# Designing a minibinder for a Methanosphaera PadR protein

The target is a transcription regulator PadR N-terminal domain-containing protein from Methanosphaera, and the sequence here may be one domain of it. Its binding site is a mostly helical surface where hydrophobic side chains lie among charged residues and neighbouring loops.

Target sequence: MEEDDDNKSGLNYQDNSNFEKALLKGVRNVFLLWIISQKKIHGYGIISKLNESISSLSNKKVIHGSTVYPILHSLEKEGLIKSSMELNGKNEVKMYEITDEGIMMLNSLKQCIKSKPHNDYLISFMDDMMFNEKTFNLKGGDVG

Starting minibinder, 74 residues: SETIPVRAMKKLREAIKNRDPNDKEQFAIDAKKLLEEAAKELAADEDATDEDEFDYIVFSIIVKFAIDRILNSN

This is the structural model for those sequences.
Amino acid sequence: MEEDDDNKSGLNYQDNSNFEKALLKGVRNVFLLWIISQKKIHGYGIISKLNESISSLSNKKVIHGSTVYPILHSLEKEGLIKSSMELNGKNEVKMYEITDEGIMMLNSLKQCIKSKPHNDYLISFMDDMMFNEKTFNLKGGDVG
Amino acid sequence: SETIPVRAMKKLREAIKNRDPNDKEQFAIDAKKLLEEAAKELAADEDATDEDEFDYIVFSIIVKFAIDRILNSN
């Protein structure tokens, strides 16, 4: 049901929130991938790290597994993480660890973020889309 | 469907667009205010979802990145 990008996504060129939603979702996924890159970890550990990484918002809500586990499933489907069953005492727990593909993705992002101006293409993209107020020109500029 | 974090992201983009490039400190003040406003809105919203809270965490990371980029730009 997740792979239907034409019927159920609700994404279209007229949705004025598409950029913000895509950016939030993308950074969220990379952040979870980064948590998993630090050590092999079970699902409760990931949720704990997530809630620990940012101090309580002073509201009554914390991030729960129902929000996190679908993202972990998606990352595994993309081959960026893998899971295995391990014994913790008498209980089996699902452990997650980053794959070589996941490491390569994080390294690519690091290169884009840390690069000098001529290697700084992702930062230039973010600078342009978020920080530069000039619009892209339409062909010939005839729209006005 | 515009959630509190999405609205906050739009406000950040407008703050970036409308900033005085010669007053980088004012941008940092304005961006921090957006972060505080979103936190207060979420705290007041008893029906905010886990996804909204997660998106707020992500928004806070993006704000800190934007402040650092603008304050340390050439």

The binder initially meets the site mainly through helices 1 and 3. Each step makes one or two substitutions in the working design, the best variant so far, and is compared with it. All structures and outcomes here are computed predictions, not measurements.

## Step 1: I61Y+F65W

Q: What happens when I61Y+F65W puts larger aromatic side chains on binder helix 3?

A: The variant is predicted to bind more weakly, so the starting design stays. Originally, binder I61 rests against target F31, and binder F65 grazes target M126. The variant cannot be placed reliably on the target. Crowding is plausible, but neither substitution can be blamed alone.

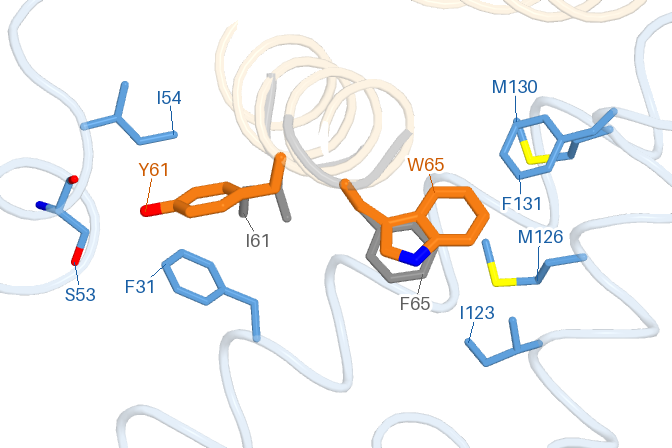
I61Y+F65W is laid onto the earlier pose near target F31, M126 and F131, with old side chains gray, new ones orange and target residues blue. In every panel, a dashed line is a polar contact in that particular model; the discussion ignores those that don't recur across predictions.

## Step 2: V58S

Q: How does a small polar residue fare in helix 3, with V58S?

A: It is predicted to bind more tightly, and V58S joins the working design. Valine touches target L24, V27 and R28. Serine still fits against L24 and V27 and adds hydrogen bonds to the backbone of L24 and R28. Its hydroxyl probably suits a tight space lined with backbone polar groups.

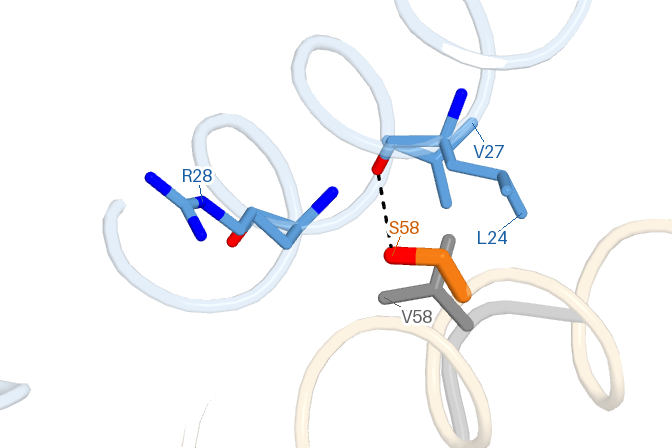
V58S is shown with target L24, V27 and R28.

## Step 3: D55T

Q: What does removing a helix 3 charge with D55T do?

A: Predicted binding is about the same, and D55 stays. Threonine keeps aspartate's contact with target L24 but loses its salt bridge to target K25, and binder E51 loses its own bridge to that lysine. These pairings appear to contribute little.

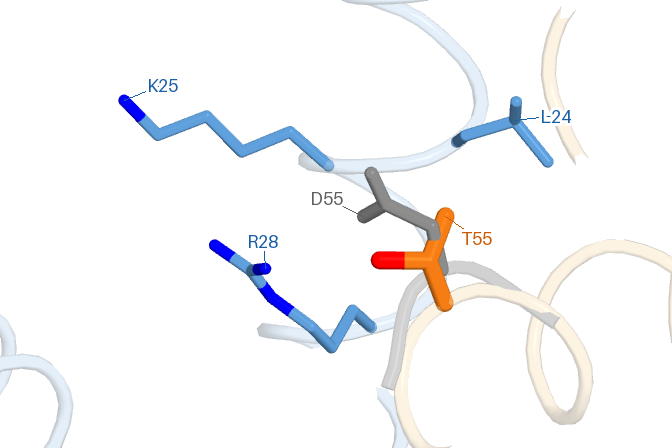
D55T appears beside target L24, K25 and R28.

## Step 4: P5Y

Q: What follows from P5Y, early in helix 1?

A: The binder is predicted to bind more weakly, so proline stays. Tyrosine turns a glancing touch on target L24 into fuller contact, while the salt bridges to target K25 disappear. Step 3 loses those bridges without penalty, so the contacts do not readily explain this result.

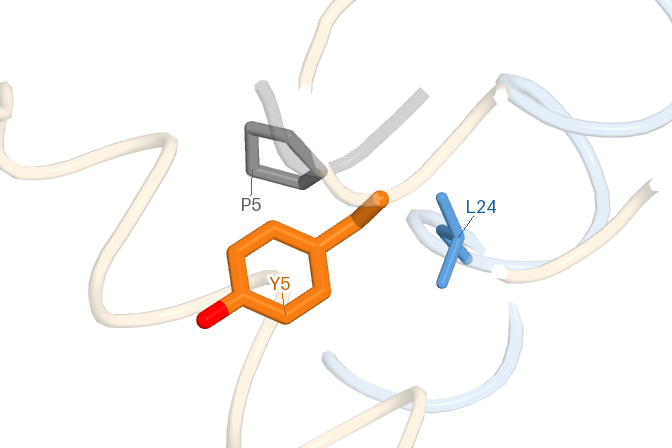
P5Y is drawn with target L24.

## Step 5: I57E

Q: How does I57E, an acid in place of a hydrophobic helix 3 residue, affect binding?

A: This variant is predicted to bind more weakly and is set aside. Both side chains touch target F31, S53 and I54, and glutamate adds a hydrogen bond to S53. That bond probably cannot repay the cost of taking a charge out of water into largely nonpolar surroundings.

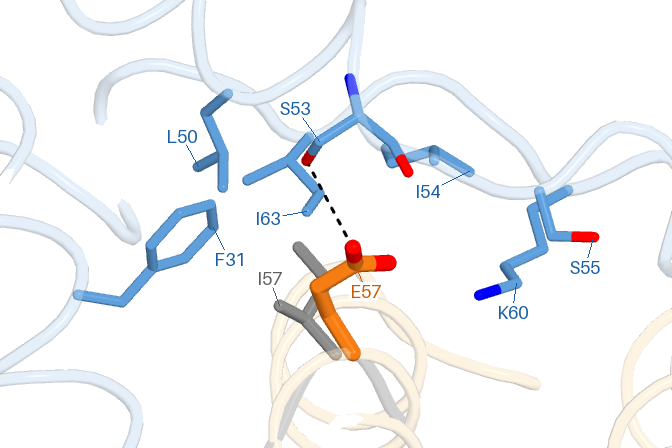
I57E is shown among target F31, L50, S53 and I54.

## Step 6: E51K

Q: What does the charge reversal E51K do in helix 3?

A: Predicted binding is essentially unchanged, and E51 remains. Glutamate forms salt bridges with target K25 and R28, whereas lysine only brushes R28. Water may compete for these charges, leaving the bridges with little net value.

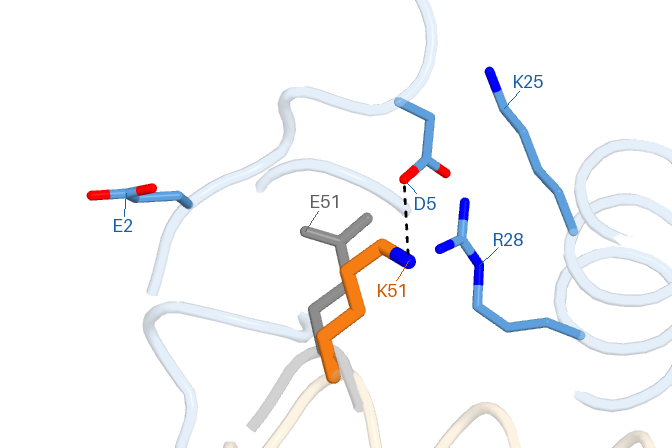
E51K appears with target E2, D5, K25 and R28.

## Step 7: K10Y+I61W

Q: How does K10Y+I61W, adding aromatic rings to helices 1 and 3, fare?

A: The variant is predicted to bind more weakly and is not kept. Binder K10 hydrogen-bonds to target S17 and lies against E20, while tyrosine only skims E20. Binder W61 keeps isoleucine's contact with target F31 but loses V27, and nearby binder I57 loses target F31 and S53. Either substitution could be responsible.

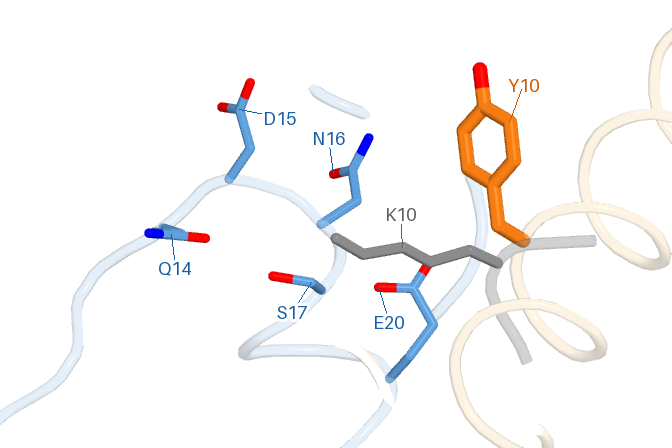
K10Y is drawn near target N16, S17 and E20.

## Step 8: D50P

Q: What comes of D50P, near the start of helix 3?

A: With proline, the design is predicted to bind more weakly, so D50 stays. Aspartate touches target I63, H64 and T67 and hydrogen-bonds to both the backbone and side chain of H64. Proline merely rests against H64. Its ring cannot make those bonds, which likely explains the loss.

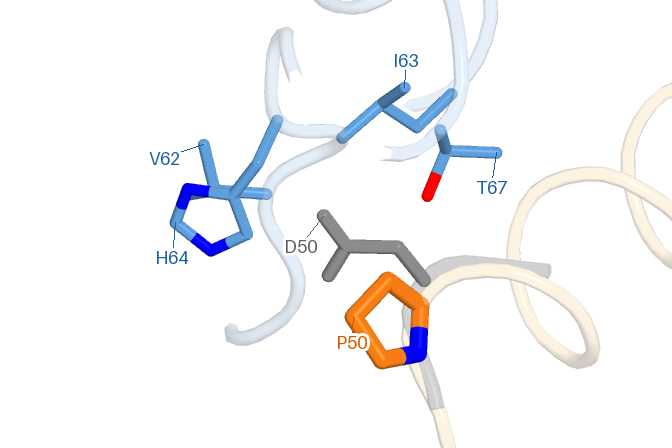
D50P is shown with target V62, I63, H64 and T67.

## Step 9: D45L+E51G

Q: What if D45L+E51G removes acids from a binder loop and helix 3?

A: Predicted binding holds about level, and neither substitution is kept. Binder residue 45 hydrogen-bonds to target K61 through its backbone, which leucine can also do. Glycine gives up the salt bridges to target K25 and R28, again suggesting that they are dispensable.

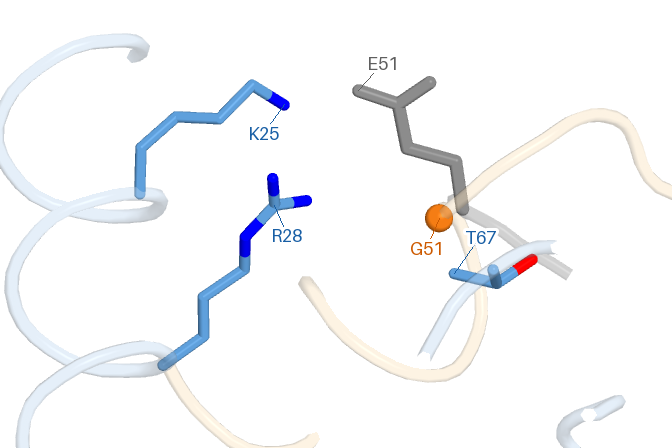
E51G appears near target K25, R28 and T67.

## Step 10: S58L

Q: How does helix 3 respond to the larger, hydrophobic side chain of S58L?

A: The variant is predicted to bind far more weakly, and serine stays. No dependable bound arrangement emerges. Leucine lacks the hydroxyl for bonding to the backbone of target L24 and R28, and probably needs too much room. The order of serine, then valine, then leucine fits a cramped site.

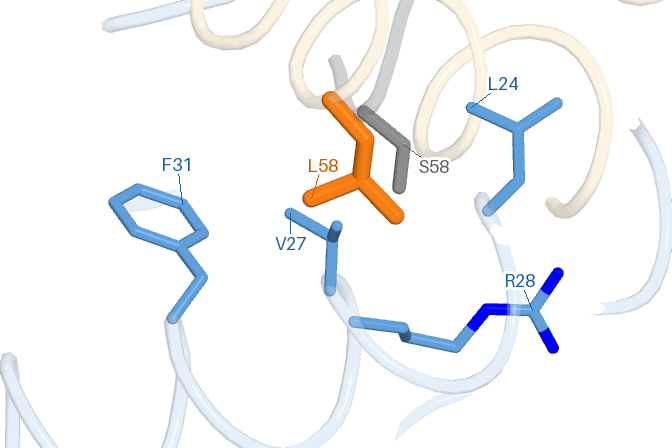
S58L is drawn with target L24, V27, R28 and F31.

## Step 11: F54R

Q: What does F54R, trading a ring for a positive charge in helix 3, do?

A: It is predicted to bind more weakly and is dropped. Phenylalanine nestles among target R28, L32, L50, I63 and I71. Arginine brings a like charge close to target R28, the binder shifts, and binder D50 loses its hydrogen bonds to target H64. Repulsion and poorer hydrophobic contact probably both contribute.

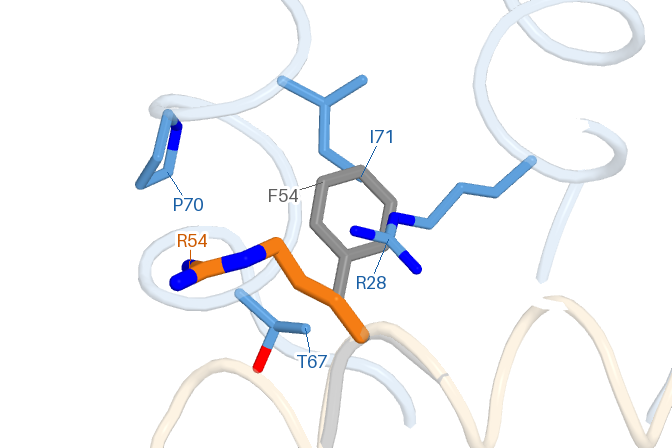
F54R is shown with target R28, T67, P70 and I71, with the old binder laid onto the new pose.

## Step 12: M9W

Q: What is the effect of M9W in helix 1?

A: The tryptophan variant is predicted to bind more weakly, so it is not adopted. Methionine contacts target E20 and L24, while tryptophan contacts E20 and L23. Binder R13, K17 and I62 lose target F19, E133 and L23 respectively, suggesting that the rigid ring disturbs the surrounding fit.

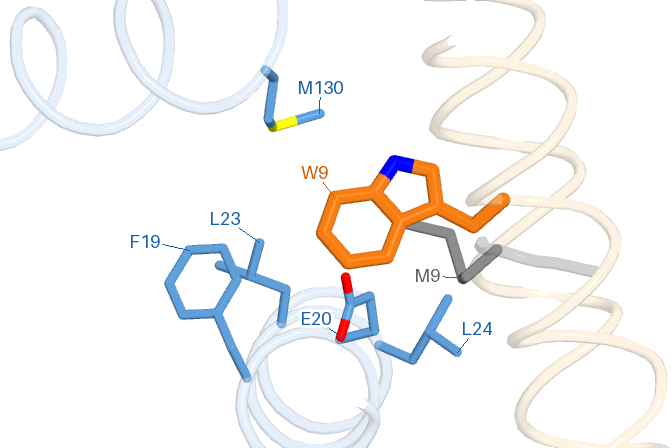
M9W appears among target F19, E20, L23 and L24.

## Step 13: E53L

Q: What happens when E53L makes a charged helix 3 position hydrophobic?

A: The result is predicted to bind far more tightly and becomes the working design. Glutamate hydrogen-bonds to target N59 and touches K61 and I63. Leucine gives up the bond, keeps the other contacts and reaches target I54, while binder I57 gains target L50. A nonpolar side chain likely covers this hydrophobic patch without the cost of burying a charge.

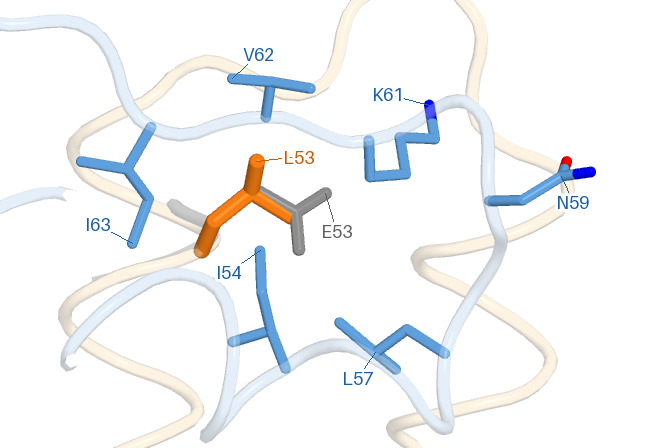
E53L is drawn with target I54, N59, K61 and I63.

## Step 14: M9L+F54L

Q: How does M9L+F54L, placing leucines in helices 1 and 3, fare?

A: This design is predicted to bind more tightly, and both substitutions carry forward. Binder M9 by now touches only target E20, and leucine adds L23 and L24. Binder L54 keeps target R28 and L50, loses L32 and I71, and gains I63. Leucine may fit these nonpolar surfaces better, but the two effects cannot be separated.

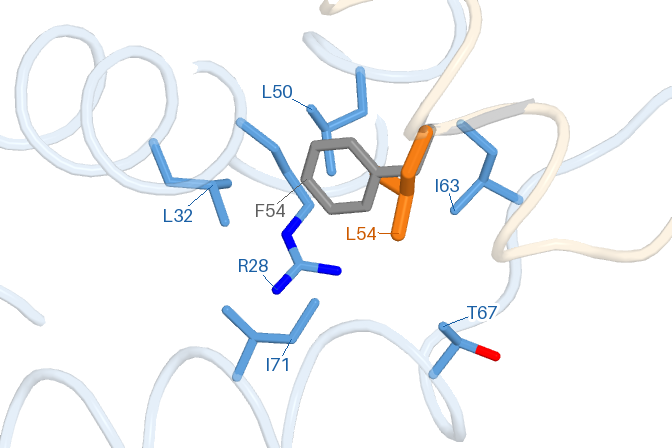
F54L is shown among target R28, L32, L50, I63 and I71.

## Step 15: S1D+E37Q

Q: What does S1D+E37Q do at the binder's N-terminus and in helix 2?

A: Predicted binding hardly changes, and the working design stands. Binder S1 only grazes target K21, and aspartate finds no lasting partner. Binder position 37 has no stable target contact in either form, so both sites seem peripheral.

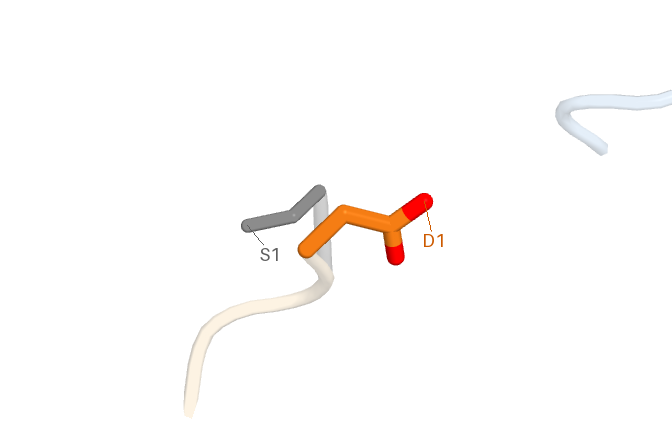
S1D is shown with no target residue close enough to draw.

## Step 16: A43E+R69Y

Q: What results from A43E+R69Y, in helices 2 and 3?

A: The variant is predicted to bind about as well and is not kept. At binder position 43, contact with target L57 gives way to hydrogen bonds with target S58. Tyrosine touches target D127 but loses arginine's salt bridge to it and contact with F131. Gains and losses may cancel, or each may be small.

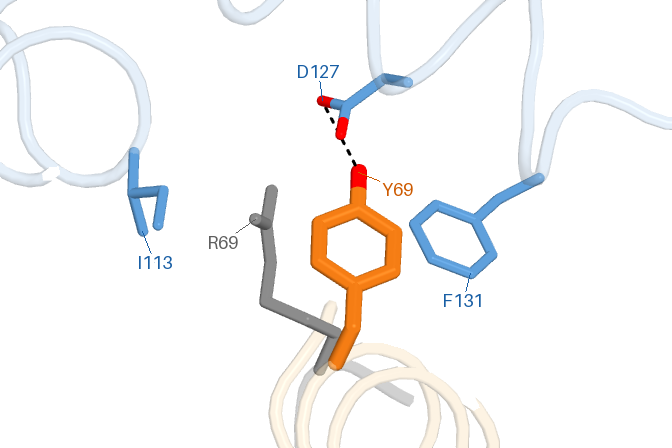
R69Y appears with target I113, D127 and F131.

## Step 17: L42R+E51L

Q: How does L42R+E51L, adding a charge to helix 2 and removing one from helix 3, turn out?

A: It is predicted to bind far more weakly and is discarded. Binder L42 lies against target L57, and its backbone hydrogen-bonds to target K61. Arginine retains only a faint touch on L57. Binder L51 loses the salt bridge to target R28, though binder D55 gains one. Earlier tolerance at position 51 points toward L42R, but no variant isolates it.

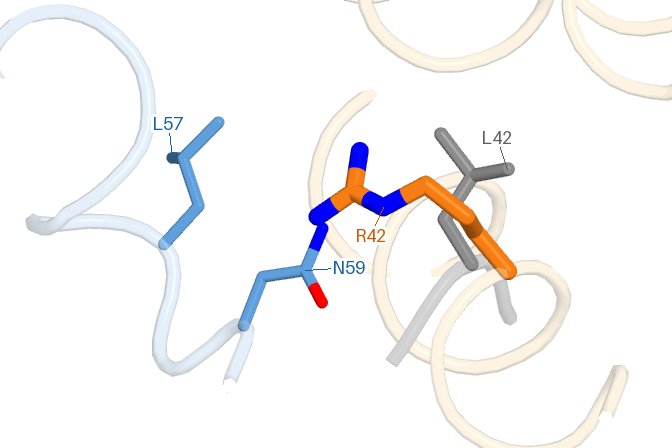
L42R is drawn near target L57 and N59.

## Step 18: A39E

Q: What does adding an acid to helix 2 with A39E do?

A: Predicted binding stays about the same, so alanine remains. Alanine scarcely reaches target L57, while glutamate lies against it and hydrogen-bonds to target S56. The cost of immobilising a flexible, well-hydrated side chain may offset these contacts.

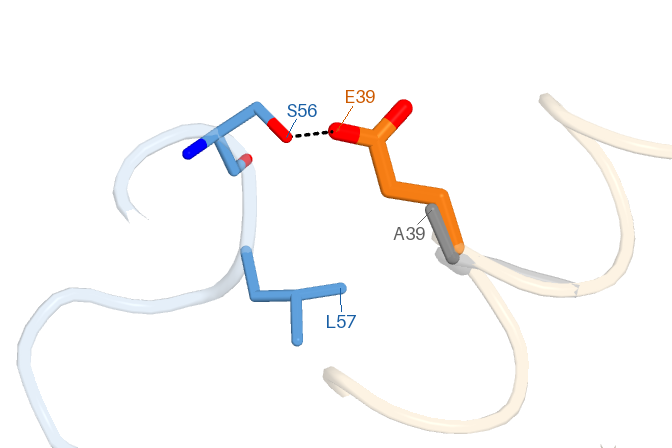
A39E is shown beside target S56 and L57.

## What the predictions favour

The best design overall carries M9L+E53L+F54L+V58S and is predicted to bind far more tightly than the start, with a confidently modelled interface.

Final sequence: SETIPVRALKKLREAIKNRDPNDKEQFAIDAKKLLEEAAKELAADEDATDEDLLDYISFSIIVKFAIDRILNSN

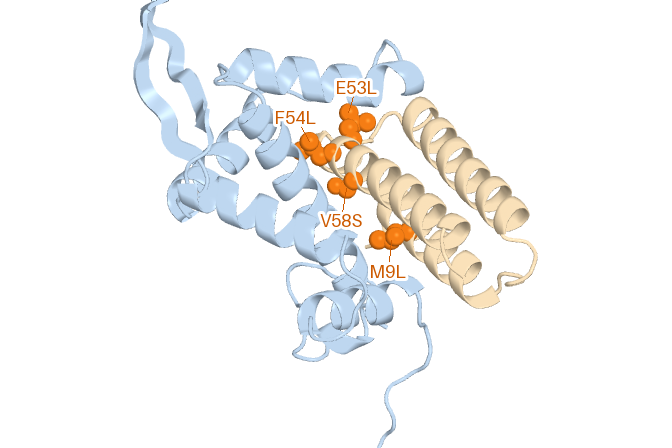
The whole final complex shows the target in pale blue and the binder in pale orange, with side chains that differ from the start as orange spheres.

The predictions favour an interface carried by binder helix 3, with hydrophobic L53, L54, I57 and I61 covering target V27, F31, L50, I54 and I63. Two polar binder residues complement them: a small serine at 58 that bonds to the target backbone, and an aspartate at 50 that bonds to target H64.

On helix 1, the favoured design places L9 against target L23 and L24 and retains binder P5 and K10. On helix 2, it keeps nonpolar L42 against target L57. The evidence for binder L9, K10, L42, L54 and I61 comes from paired substitutions and is less certain. Binder positions 39, 51 and 55 tolerate the single substitutions tried, even when hydrogen bonds or salt bridges come and go.

The predictions argue against charge at binder positions 53, 54 and 57, and probably 42. They also disfavour proline at 50, larger hydrophobic residues at 58, and bulky aromatic rings at 5, 9 and possibly 61.